Antibody substitutions against a thioredoxin-like protein

The target is a thioredoxin-like protein from Agaricomycotina: MPMSVYRSEKDGAWESIERRFEGMPLIVFSKTYCPYSRRAKALLASYNLSPAATIVEVDLRDDGDLIKHILTRLTGRGTFPNAILNGVSIGGSDDLHSLHAQGRLQEIIENAGIHTDGG

The starting antibody Fv, numbered sequentially along each chain, is: VH: EVQLVESGGGLVQPGGSLRLSCVASGFTFSDHEMNWVRQAPGKGLEWLSYIYYIGNVAYYADSVKGRFTISRDNAKNSMYLQMNSLRAEDTAVYYCVRANKIRLDGRKNLAFDSWGQGTLVTVSS VL: DIVMTQSPLSLPVTPGEPASISCRSSQSLSFDDKNFLDWYLQKPGQSPQLLIYLASNRFSGVPDRFSGSGSGTDFTLKISRVEAEDVGVYYCMQQADLSTFGQGTRLEIK

Computed backbone of the complex, before any changes:
């Protein structure tokens, strides 16, 4: 495991990601120039989250391909964006927009302990 | 019928300011991202800016960043472009452009599926 | 910035003949098995209109003589048989990183 930010010798690759991002209840794995990543971030920003989402721009990192591989194995999602709420993927842009349109996204975020003001 | 009507173009001196408006009808305005695109006389198309359908986030081409501000008022079915520090090279027809609706079915496209007739801005001494 | 390069810039065509317009990008336009490349036609005196989205999908009402193909950095618009109404300037546009138009290809009947 080339990622130096987690225990690389463990077979729990998700545990390694969790340790790196511990205390960050909502993490959005994103690409800076991906059109879907931009829209997912815009949607989440409309909720005025407290604490704010942690954005990980995988295209700006040396370990971006490793992160993609780990997320694909652990979540079944090999695409970006990928929003991780308390260790569980709640989806990409399509999924987030669907939840928002159904009026469910705010509740899901608040049930995870994040304050919203908007949406 | 989808309609996008631009207004606010005209003659302005270099360094001046101008505010363009676009009024939309015939569709649910608040479901669509909106764009500004310009075309200088005898030249090609240049994308300038888009604003997310909620209105909370906007992006700009480098040529206008810091000088132009896009905004929208979903209650009025309207989009605006505030243009400051105008230059001769800003002379163009300015188009209000609708992007395709954000879809829930996973088949996302962001294509510019409706265009207004444009409003002419001339920056000249 | 992604640079979009069209060729040819001028395309005289005999009516009934095929036409082909090339568009290349300086970076890949592919994300998640989709190519963020659209084609537009601006007829004389008109606003642009959408022809093709996501490289190969015809927009509603576009005749089937128009087709788009390509992936990554190389894309092609083809017209199987050019008609007089097809005269105008054709633009490709990328939407992988904001939006950037190509320079345009002027199609004329010779």
């Amino acid at each position: 495991m080339p990622m130096s930010v987690y225990r690389s010798e463990k077979d729990g690759a998700w545990e390694s990601i969790e340790r790196r991002f511990e205390g960050m209840p909502l993490i959005v794995f994103s690409k800076t120039y991906c059109p879907y990543s931009r829209r997912a971030k815009a949607l989440l920003a409309s909720y005025n989250l407290s604490p704010a989402a942690t954005i990980v721009e995988v295209d700006l990192r040396d370990d971006g391909d490793l992160i993609k591989h780990i997320l694909t194995r652990l979540t079944g999602r090999g695409t970006f964006p990928n929003a991780i709420l308390n260790g569980v993927s709640i989806g990409g842009s399509d999924d987030l927009h669907s939840l928002h349109a159904q009026g469910r996204l705010q509740e899901i975020i608040e049930n995870a302990g994040i304050h919203t003001d908007g949406g | 019928e989808v309609q996008l009507v631009e207004s606010g173009g005209g003659l302005v001196q270099p360094g001046g300011s101008l505010r363009l408006s676009c009024v939309a009808s015939g569709f649910t305005f608040s479901d669509h991202e909106m764009n500004w695109v310009r075309q200088a006389p005898g030249k090609g198309l240049e994308w300038l800016s888009y604003i997310y359908y909620i209105g909370n986030v906007a992006y700009y081409a480098d040529s206008v960043k810091g000088r132009f501000t896009i905004s929208r008022d979903n209650a009025k079915n309207s989009m605006y472009l505030q243009m400051n520090s105008l230059r001769a090279e800003d002379t163009a027809v300015y188009y209000c452009v609708r992007a395709n609706k954000i879809r829930l079915d996973g088949r996302k496209n962001l294509a510019f599926d409706s265009w207004g007739q444009g409003t002419l801005v001339t920056v000249s001494s | 910035d992604i640079v979009m390069t069209q060729s040819p810039l001028s395309l005289p065509v005999t009516p009934g003949e095929p036409a082909s317009i090339s568009c290349r990008s300086s970076q890949s336009l592919s994300f998640d098995d989709k190519n963020f490349l659209d084609w537009y036609l601006q007829k004389p005196g008109q606003s642009p209109q959408l022809l093709i989205y996501l490289a190969s999908n015809r927009f509603s009402g576009v005749p089937d003589r128009f087709s788009g193909s390509g992936s990554g950095t190389d894309f092609t618009l083809k017209i199987s048989r050019v008609e007089a109404e097809d005269v105008g300037v054709y633009y490709c546009m990328q939407q992988a990183d904001l939006s950037t138009f190509g320079q345009g290809t002027r199609l004329e009947i010779k």

The structures and effects described here are a model's predictions, plausible but never checked by measurement.

1. We begin with VL Ala96→Ser in CDR-L3, where alanine only grazes the target's Tyr33, Cys34 and Pro35. Should this substitution be made, recognition is predicted to improve. Serine hydrogen-bonds to the target's Tyr33 backbone, and its own backbone bonds to Arg38, while VL Phe31 loses Pro35. A small residue compatible with polar backbone may suit this spot. This candidate becomes the current lead.

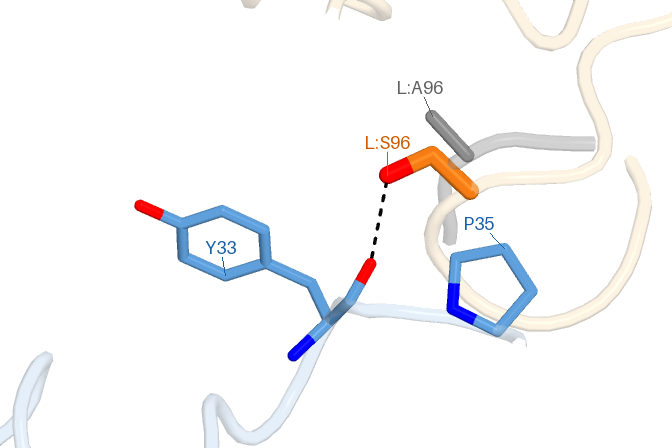
VL Ala96→Ser beside target Tyr33 and Pro35, with the old side chain gray, the new one orange and target residues blue. These views use one predicted model apiece and draw its polar contacts as dashes; the text goes by what most predictions agree on, which may be fewer bonds.

2. Next is VH Val57→Arg in CDR-H2, where valine rests against the target's Ala42. On this prediction, binding would be much weaker. The model cannot place the antibody reliably. A long, charged side chain probably fits poorly against that small, nonpolar patch of helix. We keep valine.

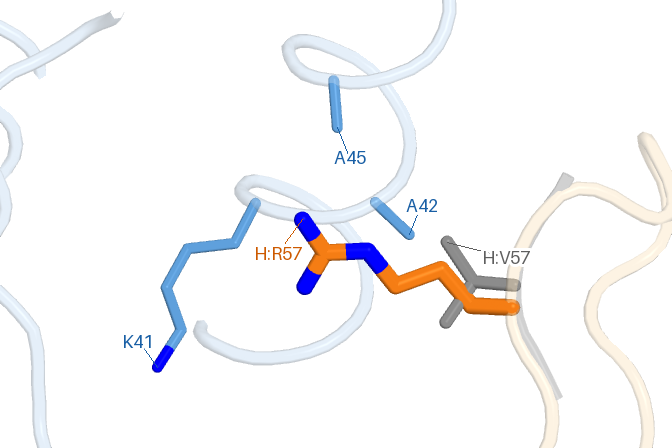
VH Val57→Arg near target Lys41, Ala42 and Ala45.

3. Now take VH Tyr52→Gln/VH Lys108→Asn. Tyr52, in CDR-H2, lies against the target's Arg39, Ala42 and Leu43, and hydrogen-bonds to His97 and the Arg39 backbone. Lys108, in CDR-H3, makes a salt bridge with the target's Asp94 and a backbone hydrogen bond to Tyr36. The pair yields a binder expected to grip far less firmly than the current lead. No dependable complex emerges. Losing the well-connected ring is a plausible cause, but we cannot separate the two effects. Neither is kept.

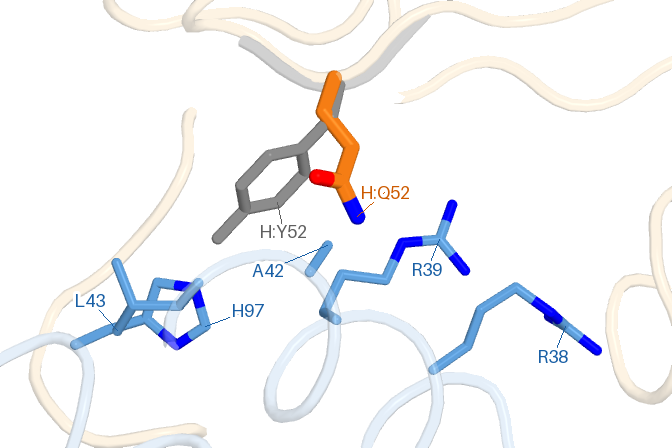
VH Tyr52→Gln, laid onto the earlier design's pose, with target Arg38, Arg39, Ala42, Leu43 and His97.

4. Consider VH Leu104→Pro in CDR-H3, where leucine now just brushes the target's Asp94. Should we make it, predicted recognition improves. Proline lightly touches Asp94 and Ser98, and VH Leu110 gains contact with the target's Pro35. So little direct contact suggests that proline helps by restraining the loop. We carry it forward.

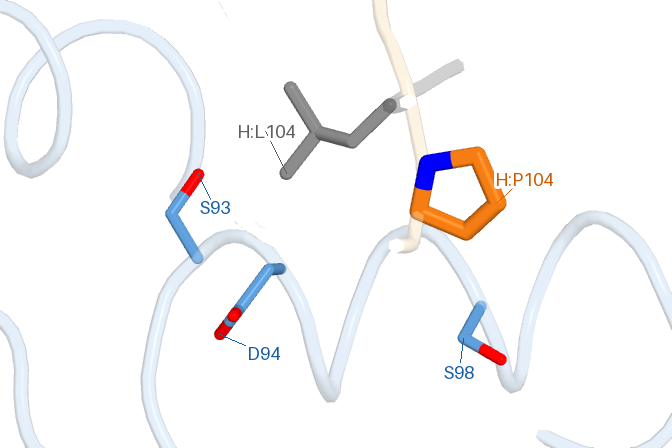
VH Leu104→Pro near target Ser93, Asp94 and Ser98.

5. We turn to VH Leu110→Met/VL Phe36→Tyr. The CDR-H3 leucine meets the target's Pro35 and Arg39, and the CDR-L1 phenylalanine covers Pro35 and Tyr36. On this prediction, binding would be weaker. Both replacements keep those contacts, and methionine adds Tyr36, so contacts do not explain the loss. Methionine's flexibility or a poorly accommodated tyrosine hydroxyl might. The current lead stands.

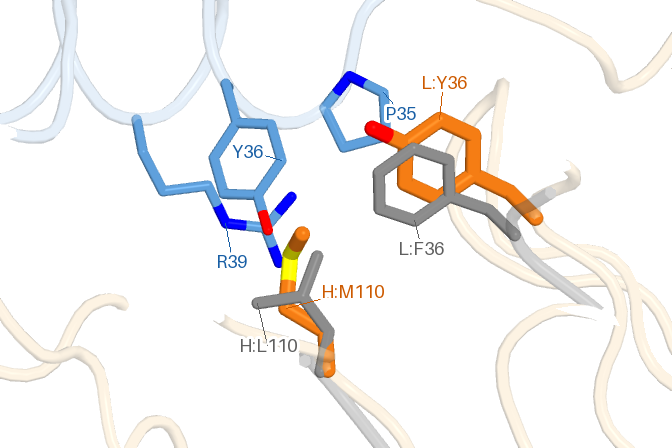
VH Leu110→Met/VL Phe36→Tyr with target Pro35, Tyr36 and Arg39.

6. In CDR-H3 we try VH Arg107→Lys/VH Lys108→Thr. Arg107 has no lasting target contact, and Lys108 now simply leans on the target's Tyr36. This yields a binder predicted to grip more firmly than the current lead. Lys107 stays clear, while Thr108 contacts Tyr36 and bonds to it through its backbone. VL Lys34 also gains a hydrogen bond to Tyr36, though VH Leu110 loses Pro35. The loops may settle better around that tyrosine, but neither substitution can take sole credit. Both are kept.

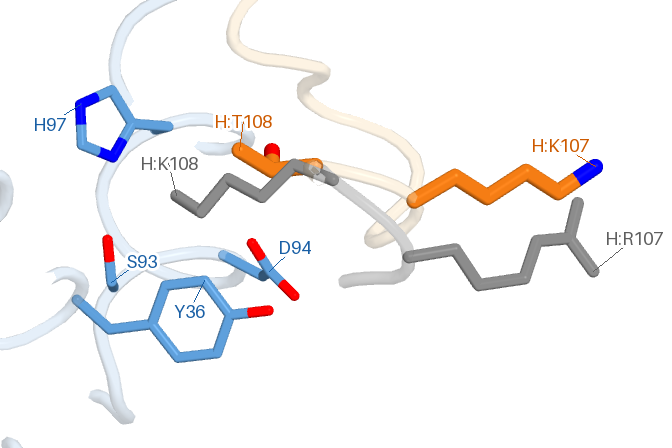
VH Arg107→Lys/VH Lys108→Thr near target Tyr36, Ser93, Asp94 and His97.

7. Next comes VH Leu110→Asp, replacing a leucine that lies against the target's Arg39. Should it be made, recognition is expected to deteriorate sharply. The model finds no trustworthy arrangement. Aspartate could in principle pair with arginine, but this position probably needs nonpolar bulk, and burying a charge is costly. Leucine stays.

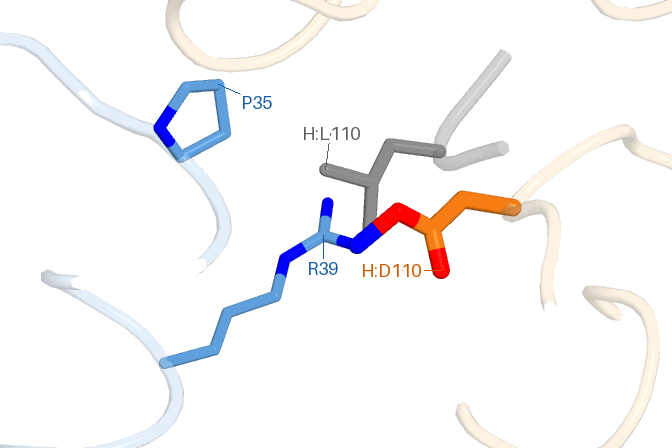
VH Leu110→Asp beside target Pro35 and Arg39.

8. Now consider VH Val57→Leu/VL Lys34→Gly. Valine touches the target's Ala42, and the CDR-L1 lysine both rests on and hydrogen-bonds to the target's Tyr36. On this prediction, binding would be far weaker. The complex becomes uncertain. Leucine may crowd Ala42, as arginine may have, while glycine removes the side chain facing Tyr36. Either could be responsible, and we keep neither.

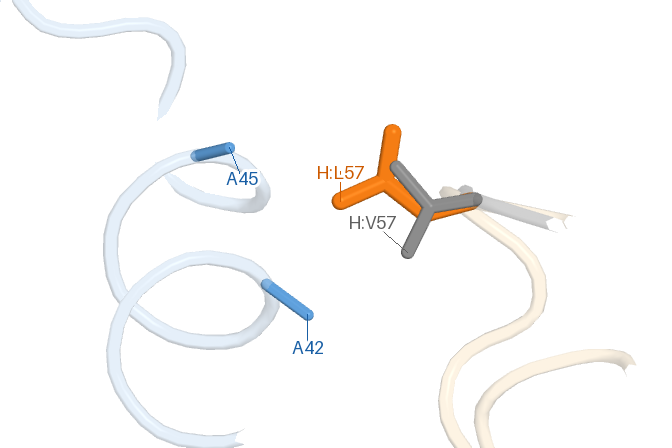
VH Val57→Leu near target Ala42 and Ala45.

9. The next candidate is VH Tyr52→Glu/VL Phe31→Tyr. Tyr52 still bridges the target's Arg39, Ala42, Leu43 and His97, and Phe31, in CDR-L1, covers its Tyr33, Cys34 and Pro35. The resulting binder is predicted to grip much less firmly than the current lead. No reliable placement is found. As in candidate 3, the lost VH ring is suspect, though again it is not changed alone. Both substitutions are dropped.

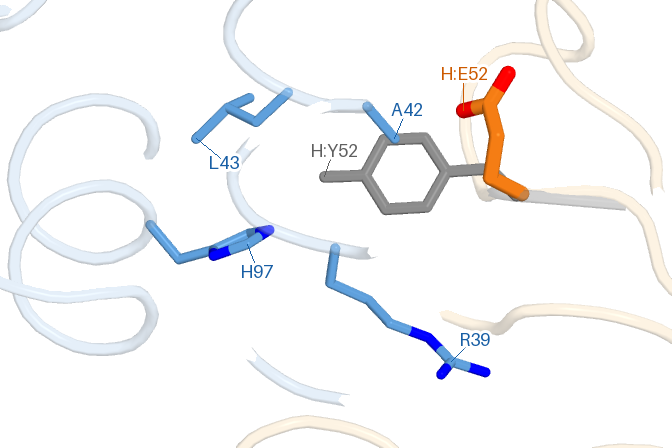
VH Tyr52→Glu, laid onto the earlier design's pose, with target Arg39, Ala42, Leu43 and His97.

10. With VH Pro104→Leu we restore the original residue where proline now sits against the target's Ser98. Should we do so, predicted recognition deteriorates markedly. Leucine reaches both His97 and Ser98, while VL Gln27 loses the target's Tyr33. The extra local contact does not help, supporting the idea that loop shape matters here. Proline remains.

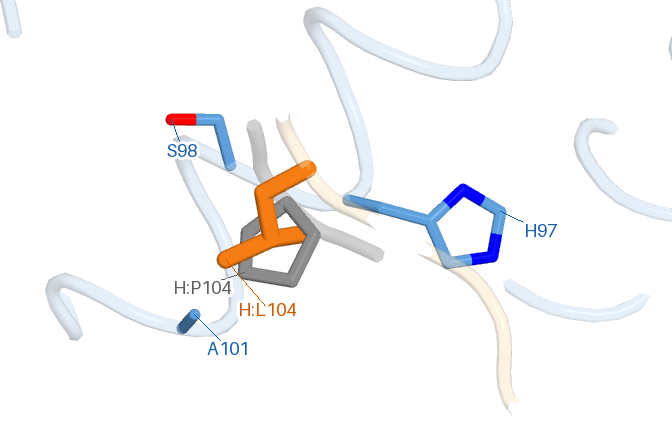
VH Pro104→Leu near target His97, Ser98 and Ala101.

11. We move to VL Asp32→Asn in CDR-L1, where aspartate touches the target's Thr79. On this prediction, binding would be about the same. Asparagine keeps that contact and hydrogen-bonds to the target's Phe80 backbone, and VH Thr108 gains a bond to Asp94. The charge seems dispensable, and the new bonds may merely replace bonds to water. We retain aspartate.

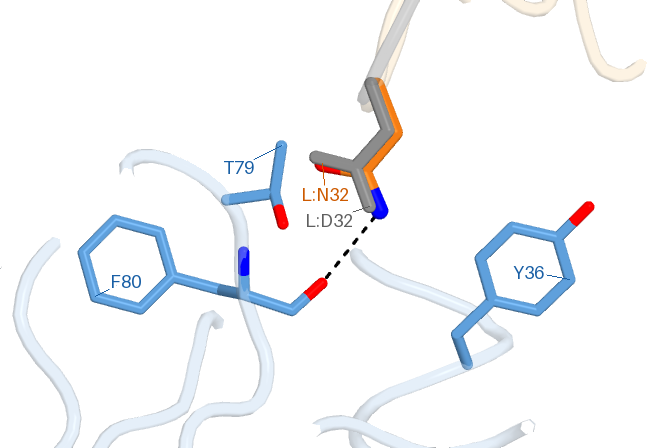
VL Asp32→Asn with target Tyr36, Thr79 and Phe80.

12. Take VL Ser96→Tyr, where serine hydrogen-bonds to the target's Tyr33 backbone and, through its own backbone, to Arg38. This yields a binder expected to grip far less firmly than the current lead. The new ring meets Tyr33, but both bonds disappear. VL Gln27 also loses Tyr33, while VH Thr108 bonds to Asp94. The ring is probably too bulky here, and serine stays.

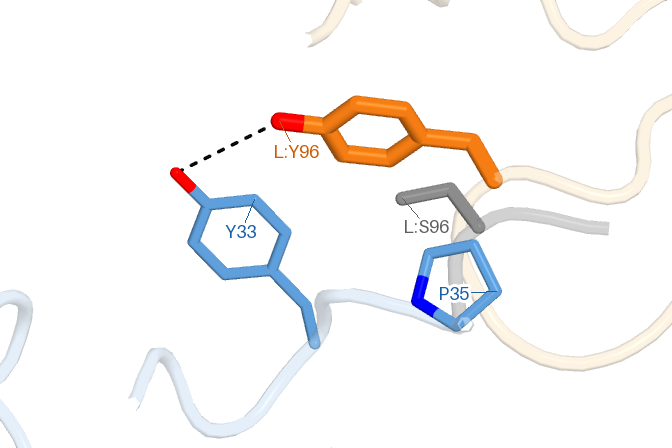
VL Ser96→Tyr beside target Tyr33 and Pro35.

13. VL Ser96→Gly replaces that same hydrogen-bonding serine with the smallest residue. Should it be made, recognition is predicted to continue essentially unaltered. Glycine only skims the target's Tyr33 and Pro35, and VL Gln27 again loses Tyr33. Serine's bonds thus look dispensable, and small size seems more important, although that leaves its advantage over alanine unexplained. The current lead is unchanged.

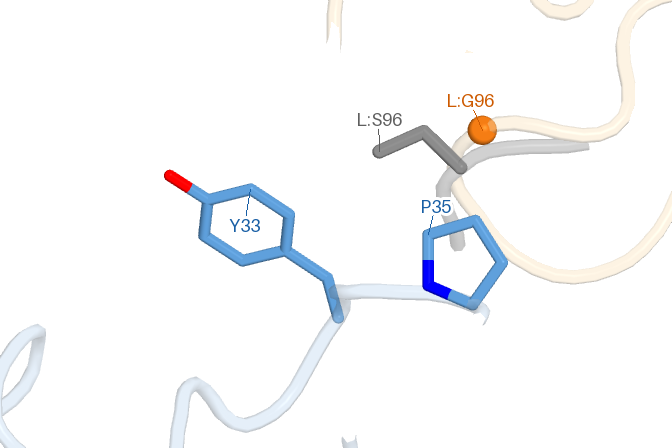
VL Ser96→Gly beside target Tyr33 and Pro35.

14. Now we try VH Tyr50→Val in CDR-H2, where the ring lies against the target's Arg39. On this prediction, binding would be much weaker. The model settles on no convincing complex. An aromatic face suits arginine's flat, charged end, and valine is probably too short to supply comparable contact. We keep tyrosine.

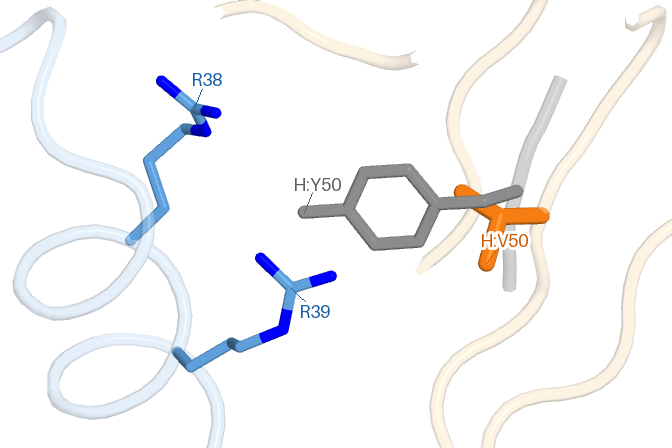
VH Tyr50→Val near target Arg38 and Arg39.

15. VH Tyr50→Thr puts a small polar residue in place of that ring against the target's Arg39. It yields a binder predicted to grip far less firmly than the current lead. Threonine makes no persistent contact. VH Tyr52 loses its bond to the Arg39 backbone, and VH Asn56 loses the target's Ala42 and Ser46, although VH Ile54 gains His100. The ring apparently helps seat the whole loop, and it stays.

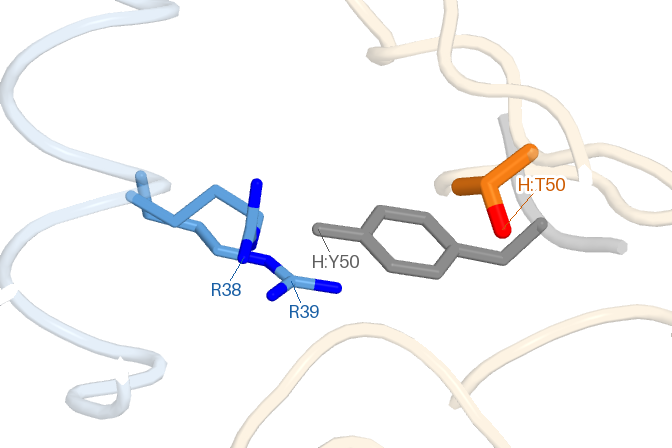
VH Tyr50→Thr near target Arg38 and Arg39.

16. Consider VH Asn100→Asp/VL Lys34→Asn. The CDR-H3 asparagine has no stable target contact, and the lysine lies against and hydrogen-bonds to the target's Tyr36. Should both be made, recognition is expected to improve. Asp100 remains out of contact, and Asn34 keeps the hydrogen bond with a shorter side chain. Lowering the antibody's positive charge may suit a site bearing Arg38 and Arg39, but neither contribution is isolated. This becomes the current lead.

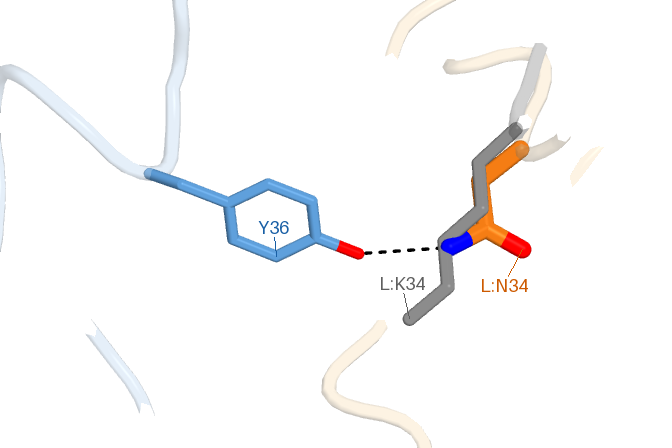
VL Lys34→Asn beside target Tyr36.

Candidate 16 is the best overall, with a confidently modelled interface and much stronger predicted binding than the start. It carries VH Asn100→Asp, Leu104→Pro, Arg107→Lys and Lys108→Thr, plus VL Lys34→Asn and Ala96→Ser.

Its sequence is: VH: EVQLVESGGGLVQPGGSLRLSCVASGFTFSDHEMNWVRQAPGKGLEWLSYIYYIGNVAYYADSVKGRFTISRDNAKNSMYLQMNSLRAEDTAVYYCVRADKIRPDGKTNLAFDSWGQGTLVTVSS VL: DIVMTQSPLSLPVTPGEPASISCRSSQSLSFDDNNFLDWYLQKPGQSPQLLIYLASNRFSGVPDRFSGSGSGTDFTLKISRVEAEDVGVYYCMQQSDLSTFGQGTRLEIK

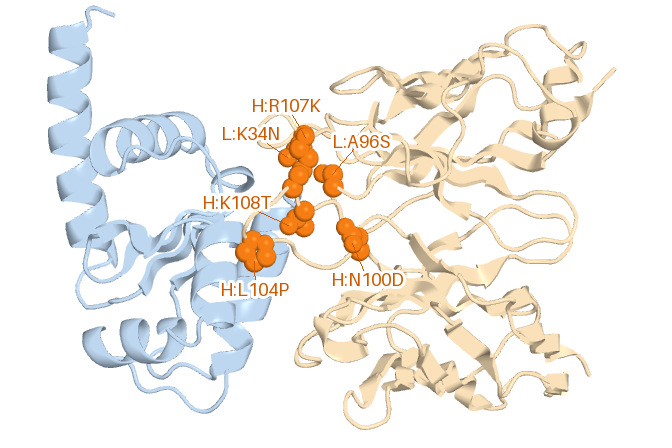
The final complex, with the target pale blue, the antibody pale orange and side chains that differ from the start as orange spheres.

So what does this target want? Around its Arg39, the predictions favor an aromatic ring at VH 50 and nonpolar leucine at VH 110, alongside the salt bridge from VH Glu33, which was never varied. They also favor keeping VH Tyr52 across the target's helices and compact VH Val57 against Ala42. Near the target's His97 and Ser98, they favor proline at VH 104, probably for loop shape.

At the target's Tyr33 to Tyr36, the preferred design has phenylalanines at VL 31 and 36, serine or glycine at VL 96, and short polar residues at VL 34 and VH 108. The evidence for VL 31, 34 and 36, and for VH 52 and 108, comes only from paired substitutions.

The predictions argue against shrinking the CDR-H2 tyrosines, lengthening VH 57, placing an acid at VH 110 or adding bulk at VL 96. Throughout, they favor a side chain that fits its place over one that merely adds a contact.